# Designing a minibinder against arsenate reductase

A cysteine sits in a loop of the target, bacterial arsenate reductase, at a site rich in positively charged side chains. Our binder has 68 residues and approaches with two helices.

Target sequence: MQKITIYHNPQCSKSRKTLEILQNKGLDPVIIEYLKTPLNMEQLNALRSHFALEDFVRTNEPIFQELGLSLDNEAQVLQAMLKEPRLMQRPIVTLKDKAIIGRPPENVLALIVE

Starting binder: SRRAERRIERKYRIFMNAVREKRRRAERSGRPFDMQAQVEDYEDDVDEARPEERPYFEKHLRRLRRQQ

Predicted starting complex, target first:
Amino acid sequence: MQKITIYHNPQCSKSRKTLEILQNKGLDPVIIEYLKTPLNMEQLNALRSHFALEDFVRTNEPIFQELGLSLDNEAQVLQAMLKEPRLMQRPIVTLKDKAIIGRPPENVLALIVE
Amino acid sequence: SRRAERRIERKYRIFMNAVREKRRRAERSGRPFDMQAQVEDYEDDVDEARPEERPYFEKHLRRLRRQQ
Repeated sequence: MQKITIYHNPQCSKSRKTLEILQNKGLDPVIIEYLKTPLNMEQLNALRSHFALEDFVRTNEPIFQELGLSLDNEAQVLQAMLKEPRLMQRPIVTLKDKAIIGRPPENVLALIVE
Repeated sequence: SRRAERRIERKYRIFMNAVREKRRRAERSGRPFDMQAQVEDYEDDVDEARPEERPYFEKHLRRLRRQQ
């Protein structure tokens, strides 16, 4: 009955392991491949609100430096993320009004309350 | 190849710049810096690497692991 969503990158081993944990628990997560179906600003803000900006953004992506981004300018970073979704940390798993980054993948177990 | 090596070295320099900046921000805010999380981020690059690029990423990963 619980609806879990995973913002998933199949190329990322931690994203794959996180999805595996959810499936092994008998959950049927909604899988959003955000690199193929980019999030809009409303979705990004909702996810962003759960984490510190430095945890939400992948600053080690070359595009971060190429665009001259800084964590001191959140609006600029989120605006860039609309066009460059690889800037977003992954995987993100949501359940109801809670969210967690699956790094390490086992962190998602904290969302699963029985 | 030399082109692959240069691309991966550039990517590593960018990665290390980001690591150093994260360390500085943690120090300014009095928060602990998590080096292991940075190493795990780089493991993503190894996982995603093309076969010709992987040895260069693995060299960097070994270097990062020694610094822990």

All structures and binding effects here are computed, and none has been measured. Mutations are always in the binder, and each mutant is compared with the template, the best design so far.

## 1. A18N and R31E

A18, in helix 1, rests against target T59 and N60. Loop residue R31 forms a salt bridge with target E54. Which is predicted to bind more tightly, mutant or template?

Result: The template, by far.

The mutant has no reliable modelled pose. Asparagine may crowd a snug spot, or glutamate may repel E54, but their effects cannot be separated.

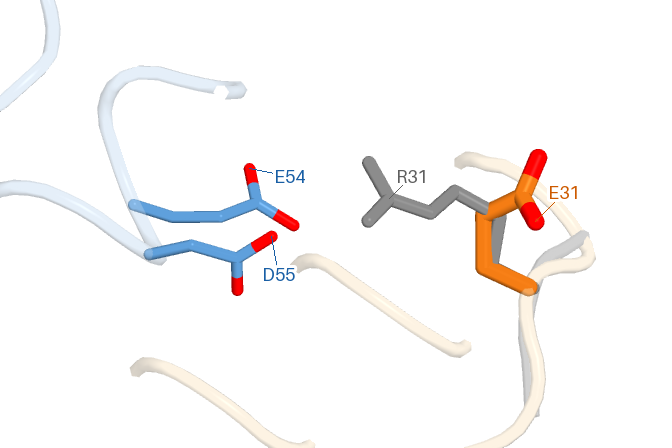
R31E near target E54 and D55, with the mutant overlaid on the earlier pose; old side chains are gray, new ones orange and target residues blue. These views use one predicted model apiece and draw its polar contacts as dashes; the discussion ignores those that don't recur across predictions.

## 2. R25F and E48Y

R25, in helix 1, touches target L71 and pairs with D72. E48, in helix 2, touches target Q11 and pairs with R90. Do these mutations reduce predicted affinity?

Result: No, it seems steady. The template stays.

F25 lies against target L53, E54 and L71, while Y48 hydrogen-bonds to R16 and the S13 backbone. Binder E21 and K22 gain contacts as K11, I14 and F15 lose theirs, so gains may offset losses.

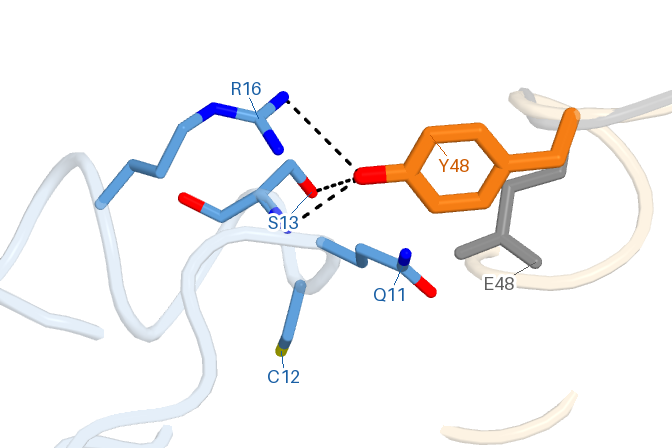
E48Y near target Q11, C12, S13 and R16, with the old binder overlaid on the new pose.

## 3. D34N and E40D

Loop residue D34 has no lasting target contact. E40, in helix 2, touches target K14 and shares a backbone hydrogen bond with it. Would you expect this pair to enhance affinity, reduce it or be neutral?

Result: Neutral in the prediction. The template stays.

N34 remains uninvolved and D40 keeps the same contacts, plausibly because a backbone bond can survive a shorter side chain.

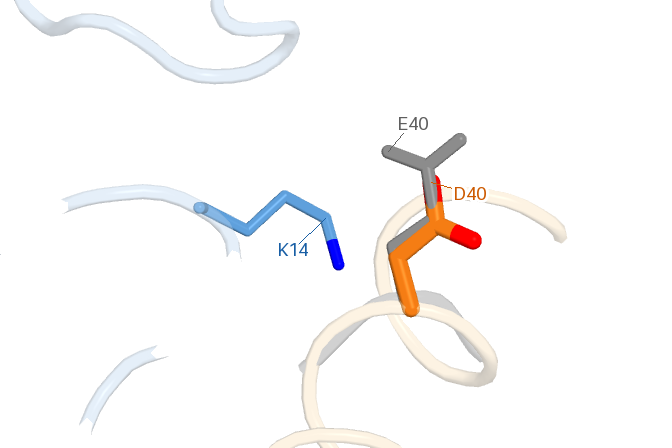
E40D beside target K14.

## 4. D45F

D45, in helix 2, makes no consistent contact with the target. Which binds more tightly in the model, mutant or template?

Result: The mutant, by a large margin. It becomes the template.

F45 settles against target P62. Binder D47 gains contact with target S13, while binder E48 leaves target Q11. Covering proline's nonpolar ring with an aromatic side chain probably helps, as may removing an unpaired charge.

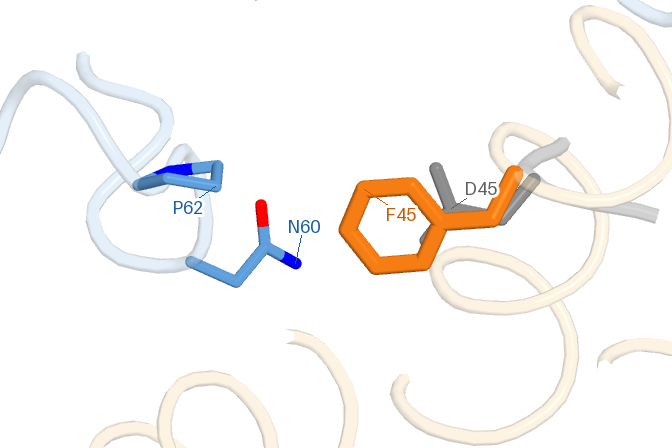
D45F with target N60 and P62.

## 5. K22A and D44E

K22, in helix 1, grazes target T59 and N60. D44, in helix 2, forms salt bridges with target R58, R90 and R103. Does this pair lower computed affinity?

Result: Yes, it appears to fall.

A22 loses touch. E44 keeps the arginines and adds target K14, but binder E40 and E43 lose their bonds to K14, and D47 its bond to the target S13 backbone. The longer acid may disturb its neighbours, though K22A could contribute.

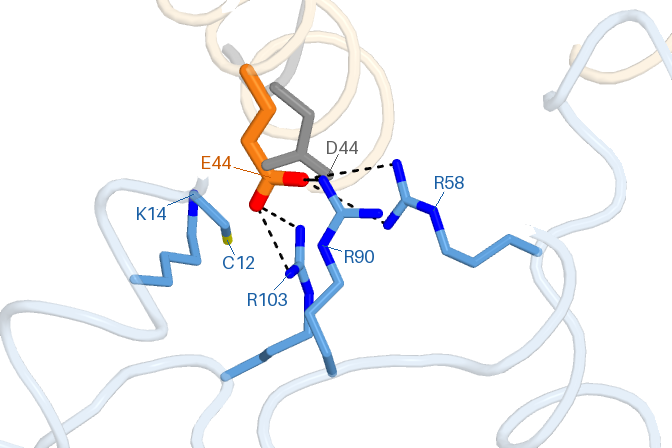
D44E among target C12, K14, R58, R90 and R103.

## 6. N17T and R25K

N17, in helix 1, brushes target Q65. In this template, R25 pairs with target E54 and lies against L71. Is the predicted effect enhancing, reducing or neutral?

Result: Strongly affinity-reducing.

T17 still brushes Q65, but K25 loses the salt bridge and hardly reaches L71. Lysine keeps the charge yet lacks arginine's reach and broad, flat tip, a likely cause that this pair does not isolate.

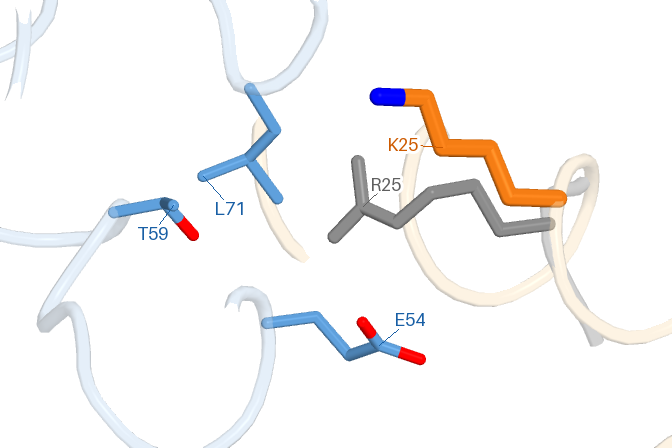
R25K with target E54, T59 and L71.

## 7. E48A

E48 forms a salt bridge with target R90. Which should bind more tightly, the alanine mutant or the template?

Result: The template is predicted to, by a wide margin.

A48 has no stable contact, and binder D47 loses its packing and backbone bond with target S13. Glutamate seems both to balance R90 and to steady this stretch of helix.

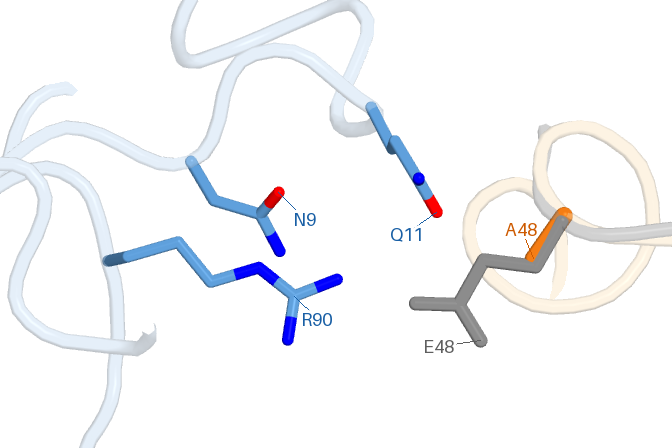
E48A near target N9, Q11 and R90.

## 8. R25Q and E40L

R25 contacts target E54 and L71, while E40 contacts target K14. Does replacing both with uncharged residues weaken predicted binding?

Result: Yes, it seems weaker.

Q25 touches both partners without a salt bridge, and L40 keeps the K14 contacts. Elsewhere, binder R28 gains a bridge to target D72, but binder I14 leaves target P62, among other shifts. Either lost charge could matter.

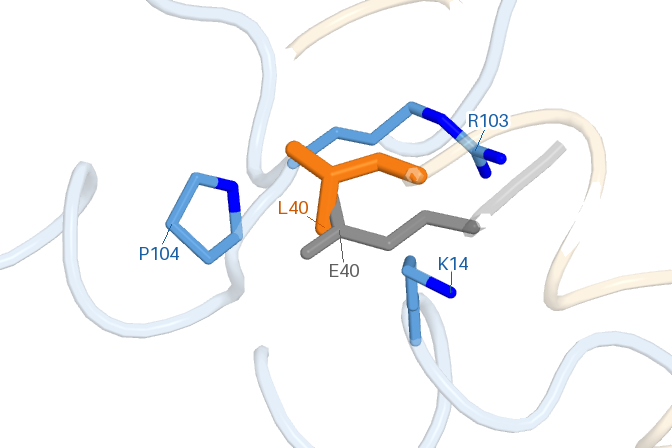
E40L near target K14, R103 and P104.

## 9. E48L

Leucine replaces E48, the partner of target R90. How would you classify its expected effect on affinity?

Result: Affinity-reducing, as modelled.

L48 leans on target Q11, and binder E40 and D41 gain polar contacts. These may explain why the penalty is milder than with alanine, but they apparently cannot replace the R90 bridge.

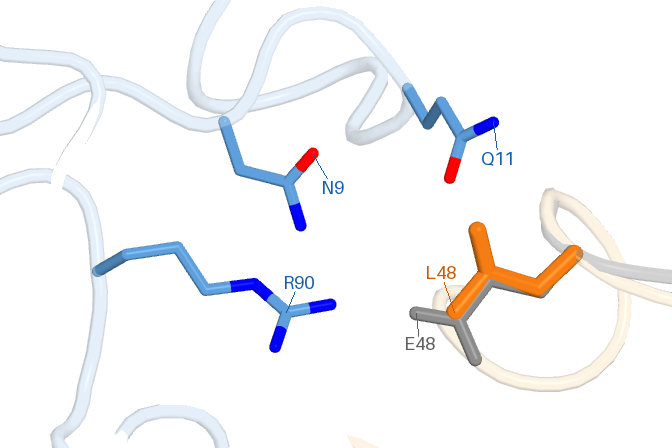
E48L near target N9, Q11 and R90.

## 10. R31H

R31 reaches from the binder's loop to pair with target E54. Which has the tighter predicted binding, mutant or template?

Result: Neither; they look equivalent. The template stays.

H31 makes no persistent contact. The bridge seems dispensable, perhaps because binder R25 also pairs with E54.

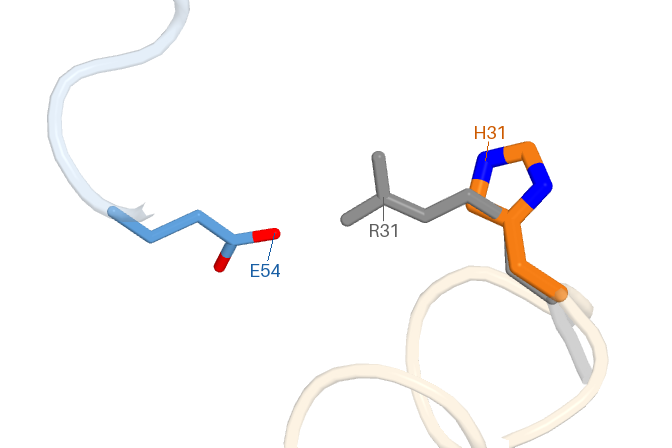
R31H near target E54.

## 11. I14V

I14, in helix 1, nestles against target P62 and Q65. Does valine reduce modelled affinity?

Result: Yes, it appears to drop.

V14 touches Q65 and gains a backbone hydrogen bond with it, but loses P62. Isoleucine's extra carbon probably helps cover the proline.

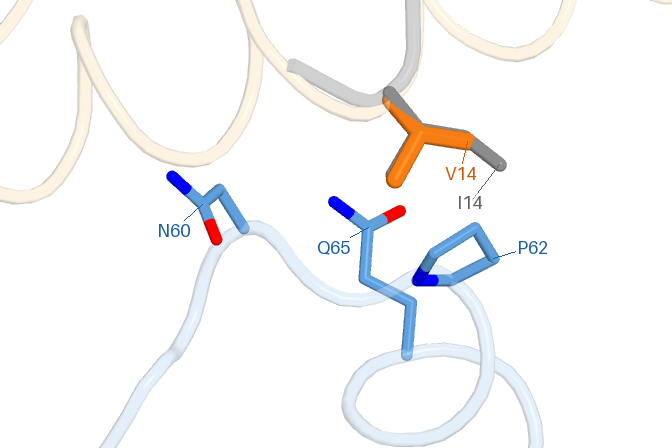
I14V with target N60, P62 and Q65.

## 12. Q38N and E40D

Q38, in helix 2, has no regular target partner, while E40 contacts target K14. Is shortening both predicted to be enhancing, reducing or neutral?

Result: Affinity-enhancing. This mutant becomes the template, keeping D45F.

N38 skims target N60, and D40 adds a backbone hydrogen bond with R103. Binder D41 gains contacts with target R58, N60 and Q89, suggesting that helix 2 seats better. E40D was neutral alongside D34N on an earlier template, so neither mutation can take sole credit.

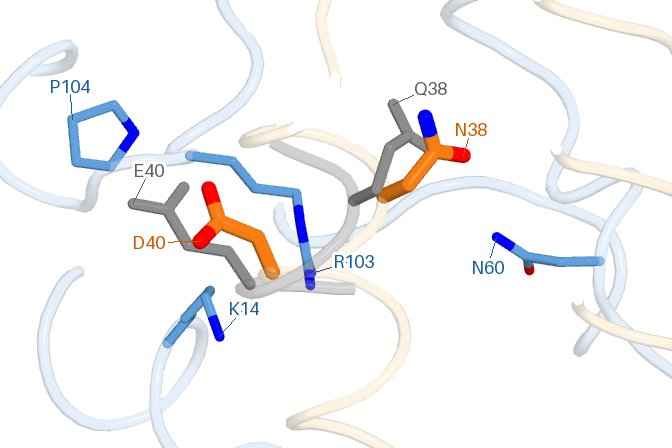
E40D and Q38N with target K14, N60, R103 and P104.

## 13. D41E

D41, in helix 2, bridges to target R58 and R103 and hydrogen-bonds to N60 and Q89. Which does the prediction favor, mutant or template?

Result: The template.

E41 keeps the hydrogen bonds but loses the salt bridges. The extra carbon likely carries the charge out of position.

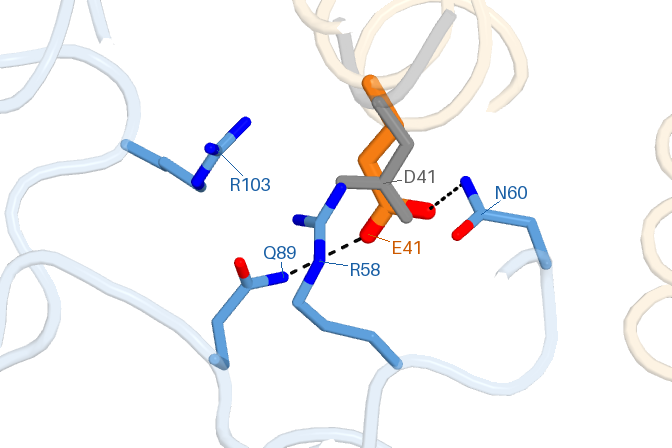
D41E among target R58, N60, Q89 and R103.

## 14. R25K and D40E

R25 now pairs with target E54 and D72 and touches L71. D40 shares backbone bonds with target K14 and R103. Do these charge-preserving mutations cost predicted affinity?

Result: Yes, a great deal.

K25 disengages and E40 loses R103. Binder R31 loses its bridge, D41 loses target R58 and Q89, and binder E48 comes near the like-charged target E61. Both helices seem unsettled, and either mutation may be responsible.

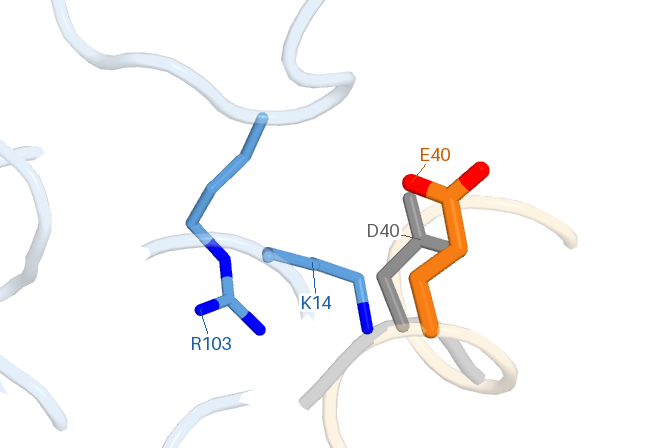
D40E with target K14 and R103.

## 15. R25K and D47G

R25 holds target E54, L71 and D72. D47, in helix 2, hydrogen-bonds to the side chain and backbone of target S13. Into which category does the computed effect fall?

Result: Sharply affinity-reducing.

K25 again loses its partners, and G47 merely grazes target Q11, although binder F45 gains contact with target E61. Glycine may also loosen the helix. Every mutant carrying R25K has fared badly, which implicates lysine, though always alongside another mutation.

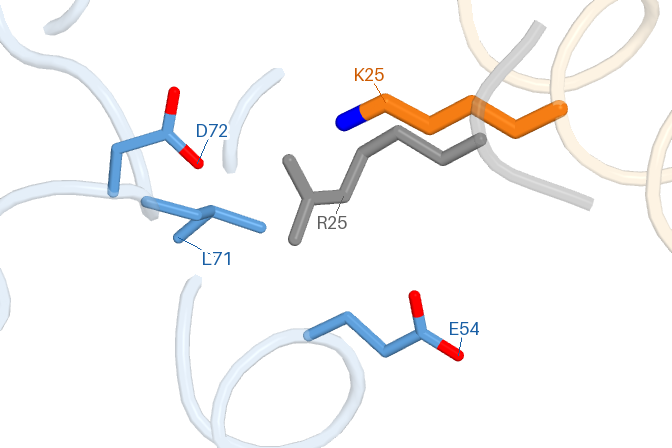
R25K near target E54, L71 and D72.

## 16. D47Q

D47 sits against target S13 and hydrogen-bonds to it. Is the glutamine mutant or the template expected to bind more tightly?

Result: The template, according to the model.

Q47 retains the S13 contacts, and binder F45 touches target E61. These contacts do not explain the decline, though losing negative charge near a basic site might.

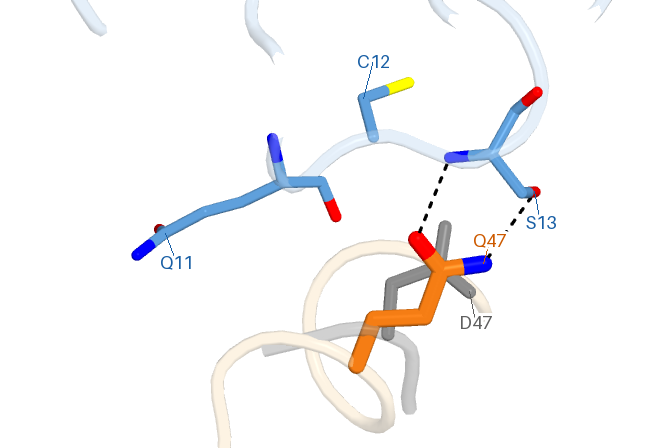
D47Q beside target Q11, C12 and S13.

## 17. D44N and E48N

D44 pairs with target R58, R90 and R103, and E48 also pairs with R90. Do asparagines here reduce predicted affinity?

Result: Yes, it seems to fall steeply.

No dependable pose emerges. Amides can hydrogen-bond but cannot balance the arginines' charge, which is the likely problem.

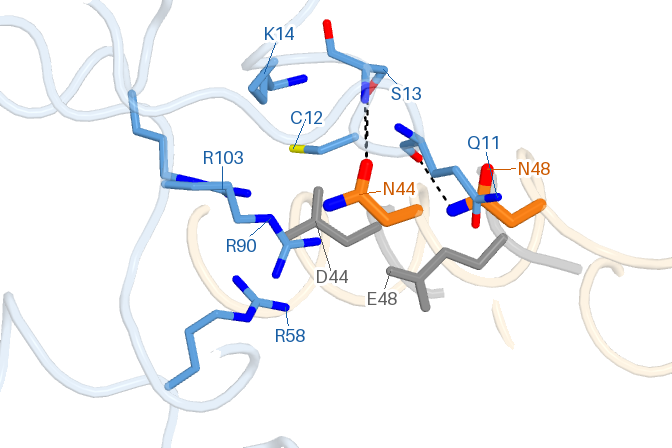
D44N and E48N with target Q11, C12, S13, K14, R58, R90 and R103.

## 18. D44W

D44 lies against target R58 and R90, forming salt bridges with them and with R103. Would you predict tryptophan to be enhancing, reducing or neutral?

Result: Strongly affinity-reducing in the model.

The binder's placement becomes uncertain. A bulky, uncharged ring probably suits neither the space nor the charge among these arginines.

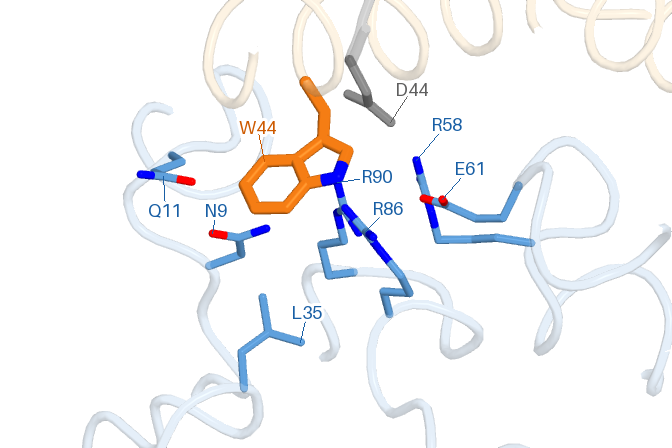
D44W with target N9, Q11, L35, R58, E61, R86 and R90.

## What this target wants

The best design comes from mutant 12 and carries Q38N, E40D and D45F. It is predicted to bind far better than the starting binder, with a confidently modelled interface.

Final binder: SRRAERRIERKYRIFMNAVREKRRRAERSGRPFDMQANVDDYEDFVDEARPEERPYFEKHLRRLRRQQ

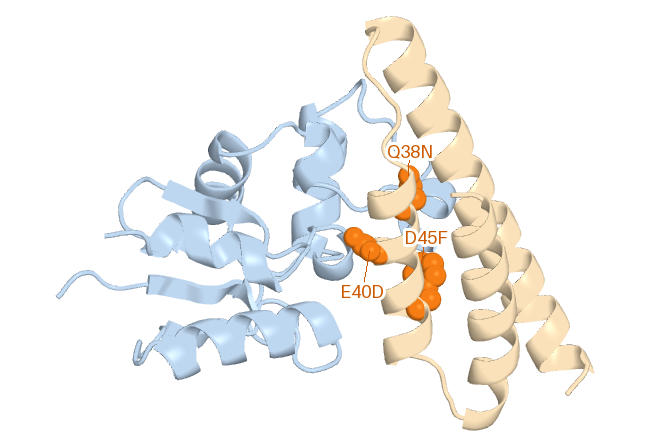
The final complex, with the target pale blue, the binder pale orange and side chains that differ from the start as orange spheres.

The predictions favor an acidic helix 2 facing the target's basic patch. Short aspartates suit binder positions 41 and 44, among target R58, R90 and R103. Aspartate also suits 47, beside target S13, and glutamate suits 48, opposite target R90. Binder D40 and E43 attend to target K14, with D40 favored in combination with N38.

Around target P62, the predictions favor nonpolar bulk: isoleucine at binder position 14 and phenylalanine at 45. D45F brings the largest predicted gain, although F45 is not a steady contact in the final model, so its benefit may be partly indirect. Binder F15 and A18 rest against target N60. Arginine suits binder position 25, spanning target E54, L71 and D72, while the bridge from binder R31 appears optional.

The predictions argue against lysine at 25, trimming I14, lengthening D41 or D44, and neutralising the acids at 44, 47 and 48, although Y48 is tolerated together with F25. Here, side-chain length and shape seem to matter even when charge is preserved.